The target is a DUF3253 domain-containing protein from Acidisoma.

Target sequence: MDELNGQVEATETAADAGAEKKLNSYEAAILLMVAKTEGGKSITPADVAMSLSENWRPVLHHVRAAARRLAEQGLIEILRHGKPVEPAAMKGVIRLRLKQSS

Starting nanobody sequence: QVQLQESGGGLVQAGGSLRLSCAASGSISSIYEMGWYRQAPGKEREQVAGITFPGNTNYADSVKGRFTISRDNDTVYLQMNSLKPEDTAVYYCAAITVSVTRGVTPVTYWGQGTQVTVSS

Predicted structure:
């Protein structure tokens, strides 16, 4: 990654005119963490929360909500018992991973 | 676009203190982490300190115990105590977000830099 003074610009395109679709910081954190995860492995909402805060339990519901929004956008998958579930049906213990290109 | 405005640099004697500020504006809702980097003449730019948006901090080993990063809303501060001549550098504020257009990649925005000079 080349360092750029003042501004990073070259990575965005006209297709990012959907940049009106703005990610919040919880969504950004999830995406960066799942993108680092190798080979279809998954992470938990707690893993994300712990990366963000030492006192992570209060942020956990924010992470879960962000995961739902990202899955609704097709950017990640939400897993229960190793299987993808609909974002609206996520309950209990879940895992998160980057959505594969179709 | 994210714009970063740094302030607080200057000349200080060894053992002294400075407080740097960085105000972020623009499309800031997706910033994952803000922080400070520094670059001394002839050296590569190195991370000094970072803070995630909920407040988790990280520091380079060379500044631990002397520097404290903090955040108040859209402004990040670096309190630099017990300064040494080796801390002399241009200090840059950075904001890290994500792009999803070519896969998921980190995107870093930089400020103009502020000079910190520590005399012996």

All structures and binding outcomes described here are computed predictions, not measurements.

N56K, in the binder's CDR2 (numbered sequentially along the chain), is predicted to produce much tighter binding than the starting design. N56 lies against target L52 and hydrogen-bonds to the backbone of target S51 and L52. K56 trades those bonds for one to the backbone of target M50, keeps the L52 contact and extends along target S53 and E54. The longer side chain probably helps by covering more of this helix end and the loop after it, and its positive charge may suit the acidic E54. This mutant becomes the working design.

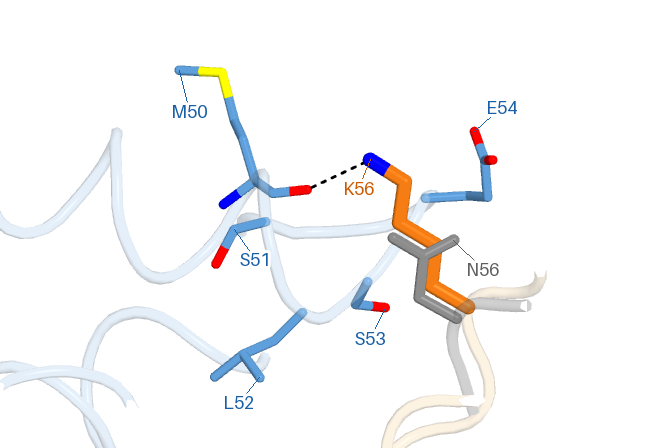
N56K beside target M50, S51, L52, S53 and E54, with the old side chain in gray, the new one in orange and the target's residues in blue. These views use one predicted model apiece and draw its polar contacts as dashes; a bond that most other predictions lack is treated as absent in the text.

Against the target, the T101R mutant is expected to perform on a par with the working design. T101, in CDR3, rests against target E12 and D16, whereas R101 finds no lasting partner and the binder settles in a different position. An arginine near acidic residues might look like a ready salt bridge, but none appears in the model. T101 stays.

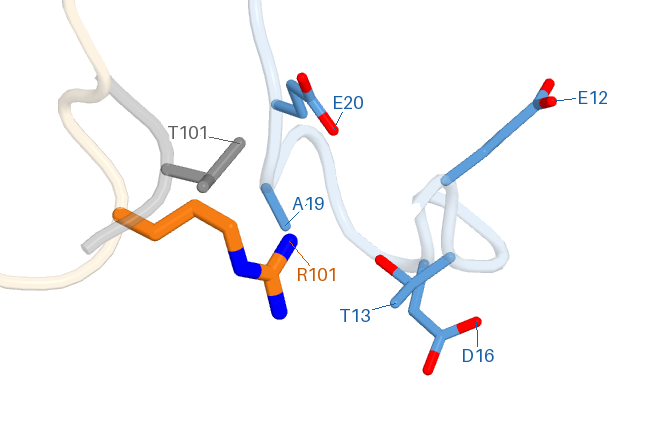
T101R near target E12, T13, D16, A19 and E20.

When K56W is introduced, the modelled complex is much weaker. Tryptophan still meets target L52 and S53, but the hydrogen bond to the M50 backbone and the contact with E54 disappear, and the binder moves. Since both asparagine and tryptophan fall well short of lysine, the likely requirement is a long, flexible chain with a charged tip, which bulk cannot replace. K56 is kept.

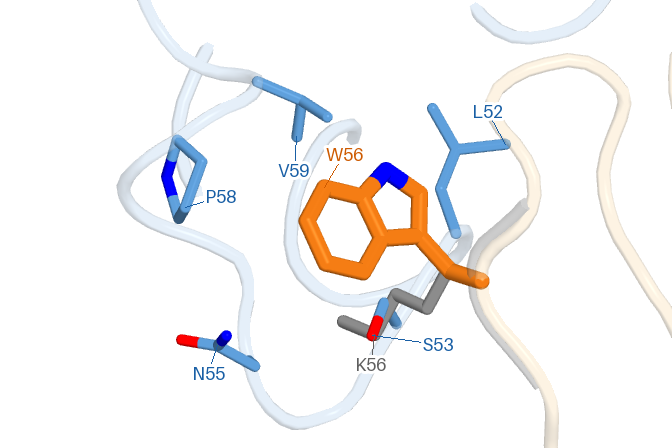
K56W with target L52, S53, N55, P58 and V59, the old binder laid onto the new pose.

It seems that V100Y, placed in the working design's CDR3, is inconsequential for predicted binding. V100 only grazes target K21, L23, L31 and L75. The tyrosine makes fuller contact with target E20, L23, L31 and L75 and hydrogen-bonds to the K21 backbone, while binder V104 picks up target L32. There is evidently room for a ring, but the contacts do not explain why filling it brings no gain. The mutation is not carried forward.

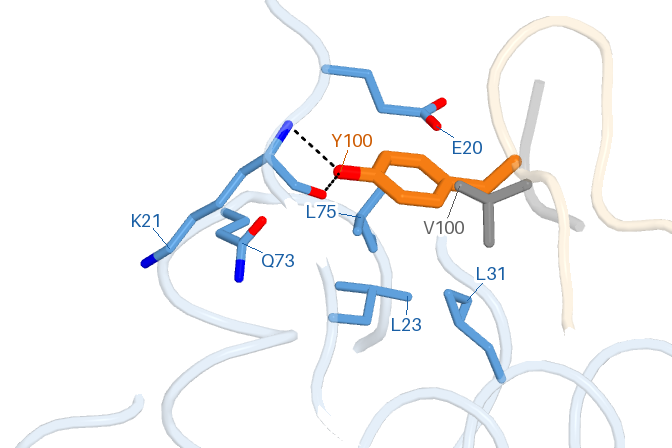
V100Y among target E20, K21, L23, L31, Q73 and L75.

S30M, in CDR1, gives predicted binding equivalent to that of the working design. Serine and methionine both lean on target L23, although the binder sits somewhat differently with methionine. The longer hydrophobic chain reaches no new partner, which may be why it adds nothing. S30 remains.

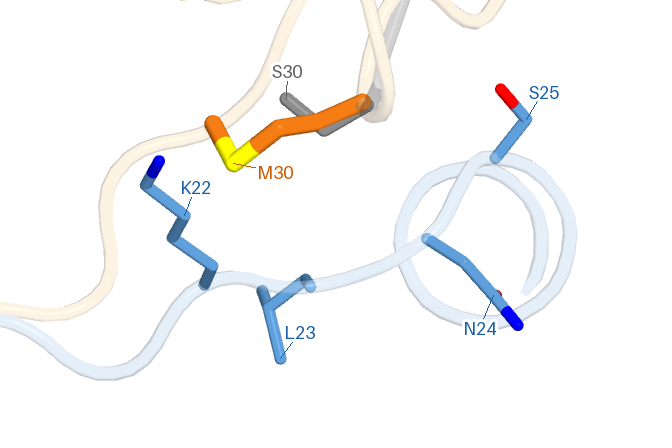
S30M next to target K22, L23, N24 and S25.

The P106M mutant is predicted to perform worse against the target than the working design. P106, in CDR3, sits against L32 on the target's 25–35 helix. Methionine keeps that contact and adds target V8, but the binder is repositioned. Proline restricts the backbone, so one plausible reading is that it holds CDR3 in a useful shape, worth more than the extra hydrophobic contact. P106 is retained.

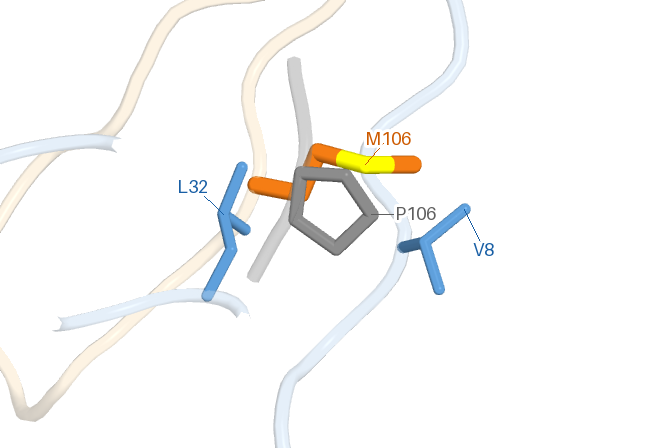
P106M with target V8 and L32.

With V104M, also in CDR3, the computed complex is weaker. V104 occupies a hydrophobic patch formed by target L31, A35 and L98. Methionine keeps all of these and reaches target L75 as well, but the binder moves: its V100 gains contact with target L23, while its Y32 loses target A29. The longer, unbranched chain may fit the patch only at the expense of the packing elsewhere along the helix. The working design keeps V104.

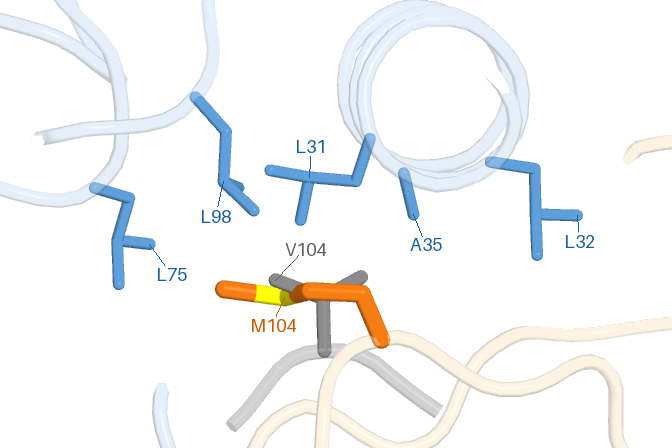
V104M against target L31, L32, A35, L75 and L98.

T52I, in CDR2, appears strongly unfavorable to predicted binding. Binder T52 both lies against target L52 and hydrogen-bonds to its backbone. Isoleucine has the same branching but is larger and has no hydroxyl, and it merely brushes target S51 and L52. The binder is displaced, so that its F53 loses target L52 and its S29, over in CDR1, loses its hydrogen bonds to target S25. This suggests that the small polar threonine helps seat both loops. The mutation is dropped.

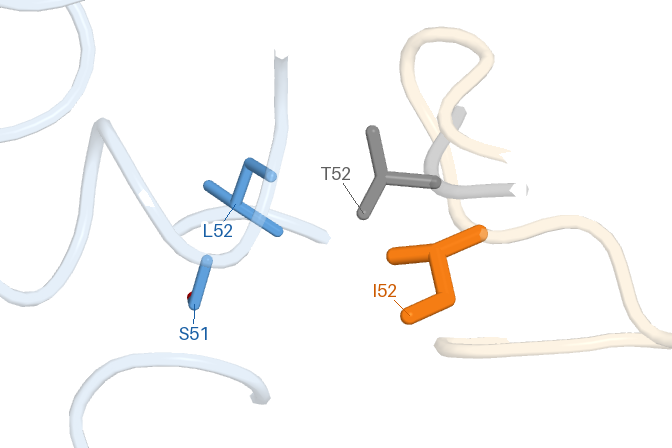
T52I beside target S51 and L52.

T101S, compared with the working design, leaves predicted binding about the same. Serine keeps the hydroxyl but lacks threonine's methyl group, and the contacts with target E12 and D16 lapse. Both a small and a large replacement give up these contacts at no apparent cost, so they probably contribute little. The working design is unchanged.

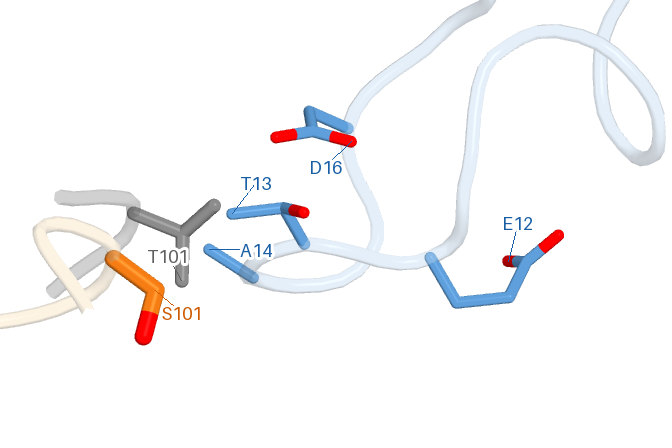
T101S near target E12, T13, A14 and D16.

The I31V mutant is expected to match the working design against the target. This CDR1 residue hydrogen-bonds to target S25 through its own backbone, and valine does so just as isoleucine does. Shortening the side chain presumably matters little because the main chain makes the contact. I31 stays.

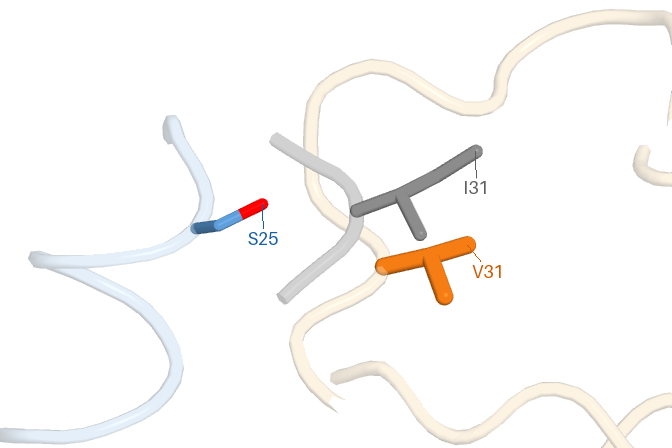
I31V with target S25.

When T52E is introduced, the predicted complex is far weaker. Glutamate loses the hydrogen bond to the backbone of target L52 and only skims S51 and L52. As the binder reorients, its F53 comes off target L52 and its K56 off target E54, and a new backbone bond between binder S30 and target L23 does not compensate. Polarity alone is apparently not enough: glutamate is longer than threonine and, when charged, cannot donate a hydrogen bond as a hydroxyl can. T52 is kept.

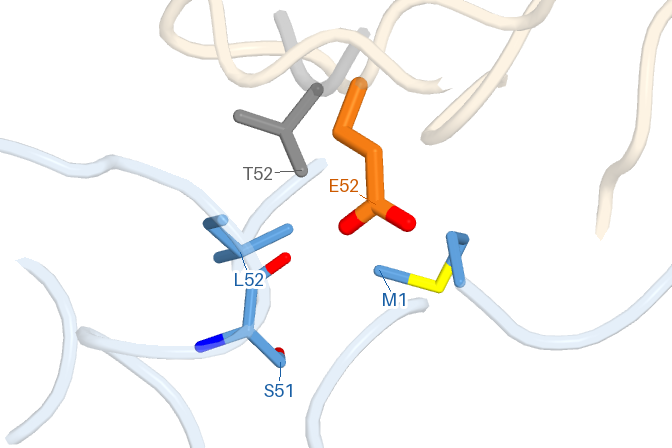
T52E with target M1, S51 and L52.

In the model, S30T proves unfavorable to binding. S30 rests on target L23, whereas T30 has only glancing contact with target L23, S25 and A28. Size alone is an unlikely cause, since methionine is tolerated here. A branch right next to the backbone may instead keep CDR1 from lying close to the target. The mutation is set aside.

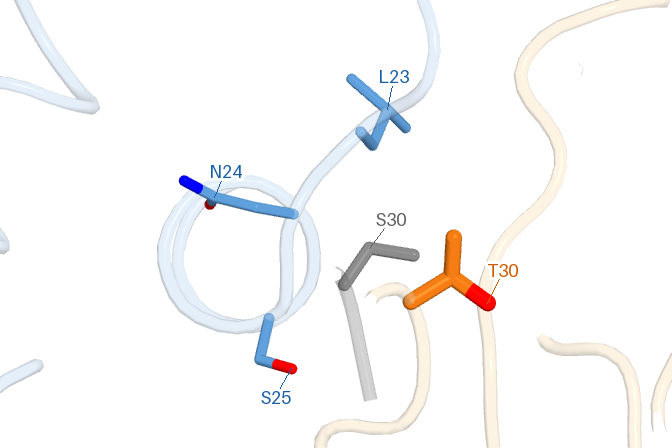
S30T next to target L23, N24 and S25.

T52P is predicted to produce much looser binding than the working design. The model cannot place this mutant on the target with confidence, so no new contacts can be described. Proline removes the hydroxyl that bonds to the backbone of target L52 and may also distort CDR2. Isoleucine, glutamate and proline differ widely, but all lack that hydroxyl, which points to it as the likely common cause. T52 again stays.

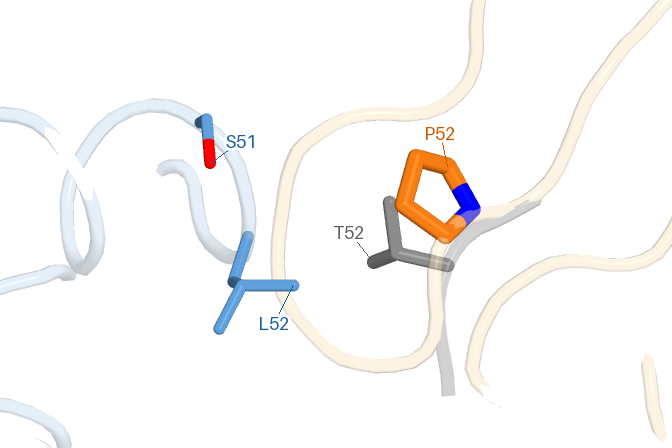
T52P near target S51 and L52, the variant laid onto the earlier design's pose.

Against the target, the V104I mutant is computed to perform about as well as the working design. Isoleucine keeps target L31 and A35 but no longer meets L98. Set beside the methionine result, this suggests that the patch accepts a compact, branched hydrophobic residue more readily than a long one, with no reward for extra size. V104 remains.

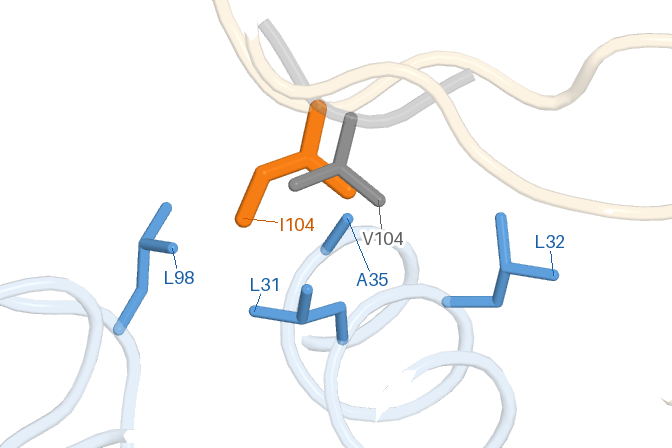
V104I against target L31, L32, A35 and L98.

With S29T in CDR1, the modelled complex is no different in strength. The backbone of S29 hydrogen-bonds to both the backbone and the side chain of target S25, and T29 preserves this arrangement. The added methyl group seems to play no part, and the mutation is not adopted.

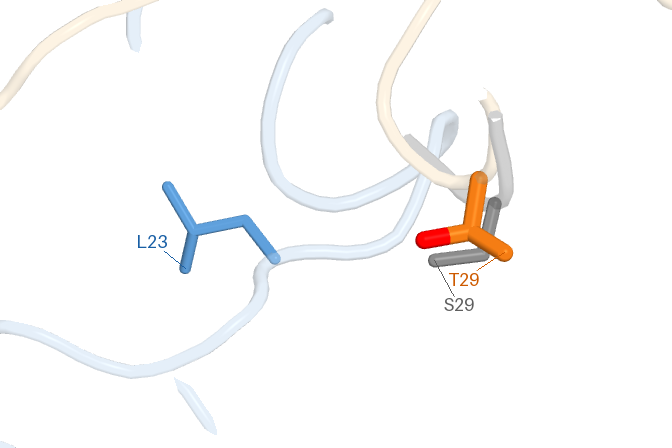
S29T near target L23.

S29G likewise seems inconsequential for predicted binding. Glycine has no side chain, yet the same hydrogen bonds to target S25 persist. With serine, threonine and glycine interchangeable, what counts at this position is probably the placement of the main chain. S29 stays.

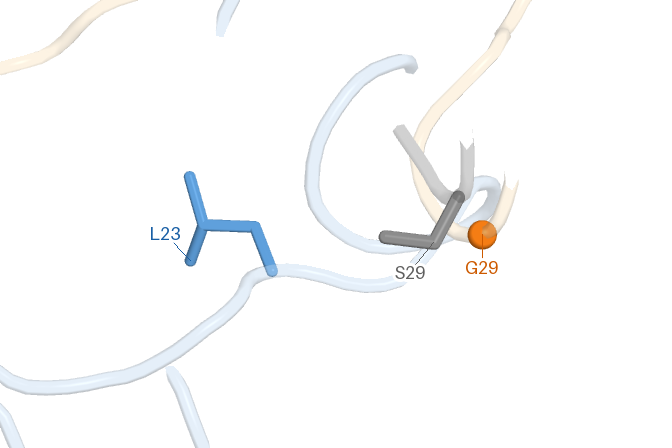
S29G near target L23.

P54L, in CDR2, yields tighter predicted binding than the working design. P54 touches only target L52, while leucine spreads across target Y26, L52, S53 and V59. The binder adjusts its position, with its S30 gaining target N24 and its K56 giving up target E54. The benefit probably comes from covering a largely hydrophobic surface that proline is too short to reach. It also suggests that K56 can be useful without touching E54. P54L joins N56K in the working design.

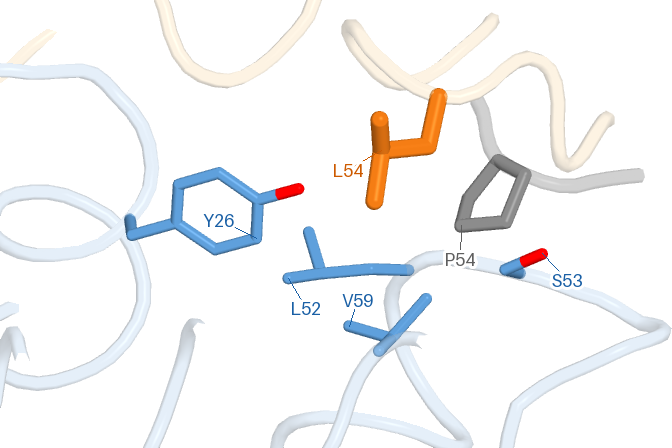
P54L among target Y26, L52, S53 and V59.

The T108V mutant is predicted to perform on a par with this updated working design. T108, in CDR3, has no consistent contact with the target. Valine, similar in shape but nonpolar, comes just within reach of target V8, E12 and T13 as the binder changes position. Such marginal contacts are probably too slight to matter, and T108 is kept.

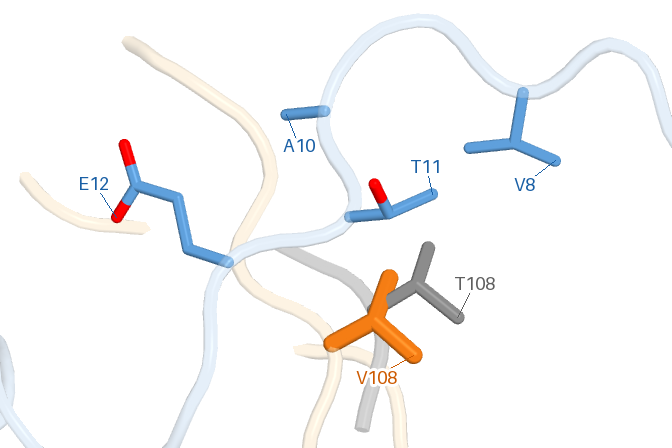
T108V near target V8, A10, T11 and E12.

The best design overall is P54L/N56K. It is predicted to bind far better than the starting nanobody, and its interface is modelled with confidence.

Final sequence: QVQLQESGGGLVQAGGSLRLSCAASGSISSIYEMGWYRQAPGKEREQVAGITFLGKTNYADSVKGRFTISRDNDTVYLQMNSLKPEDTAVYYCAAITVSVTRGVTPVTYWGQGTQVTVSS

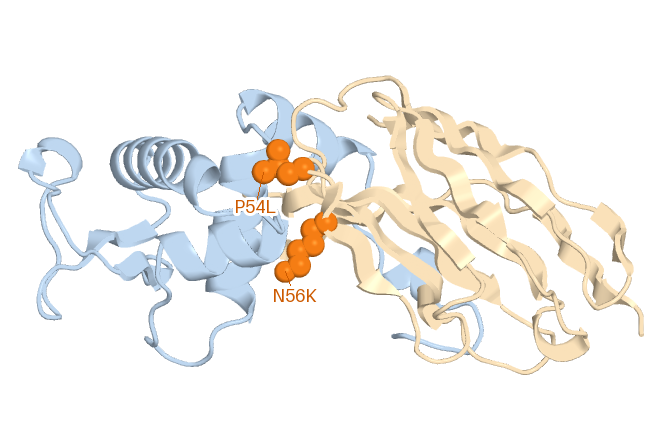
The whole final complex, with the target in pale blue, the binder in pale orange and the side chains changed by P54L/N56K as orange spheres.

The predictions favor a binder whose CDR2 closely fits the surface around target L52, where both gains arise. Binder position 52 needs threonine, most likely for a small hydroxyl-bearing side chain that bonds to the target backbone, and isoleucine, glutamate and proline are all to be avoided. Position 54 does better with leucine, which reaches target Y26 and V59. Position 56 favors lysine, long and flexible enough to bond to the backbone of target M50, over asparagine or tryptophan. Binder Y32 and F53 also contact target L52 and link it to the 25–35 helix, though neither has been varied.

Along that helix, the models favor compact hydrophobic residues in CDR3: valine or isoleucine at 104 against target L31 and A35, and proline at 106 against target L32, alongside the untested V98. Methionine at 104 or 106 lowers predicted binding despite adding contacts. CDR1 holds target S25 through the backbone of residues 29 and 31, so modest side-chain changes there are tolerated, while position 30 accepts serine or methionine but disfavors threonine. The mutations tried at binder positions 100, 101 and 108, which lie mostly toward the target's N-terminal stretch, bring no predicted gain, whether they add a ring, a positive charge or a nonpolar group.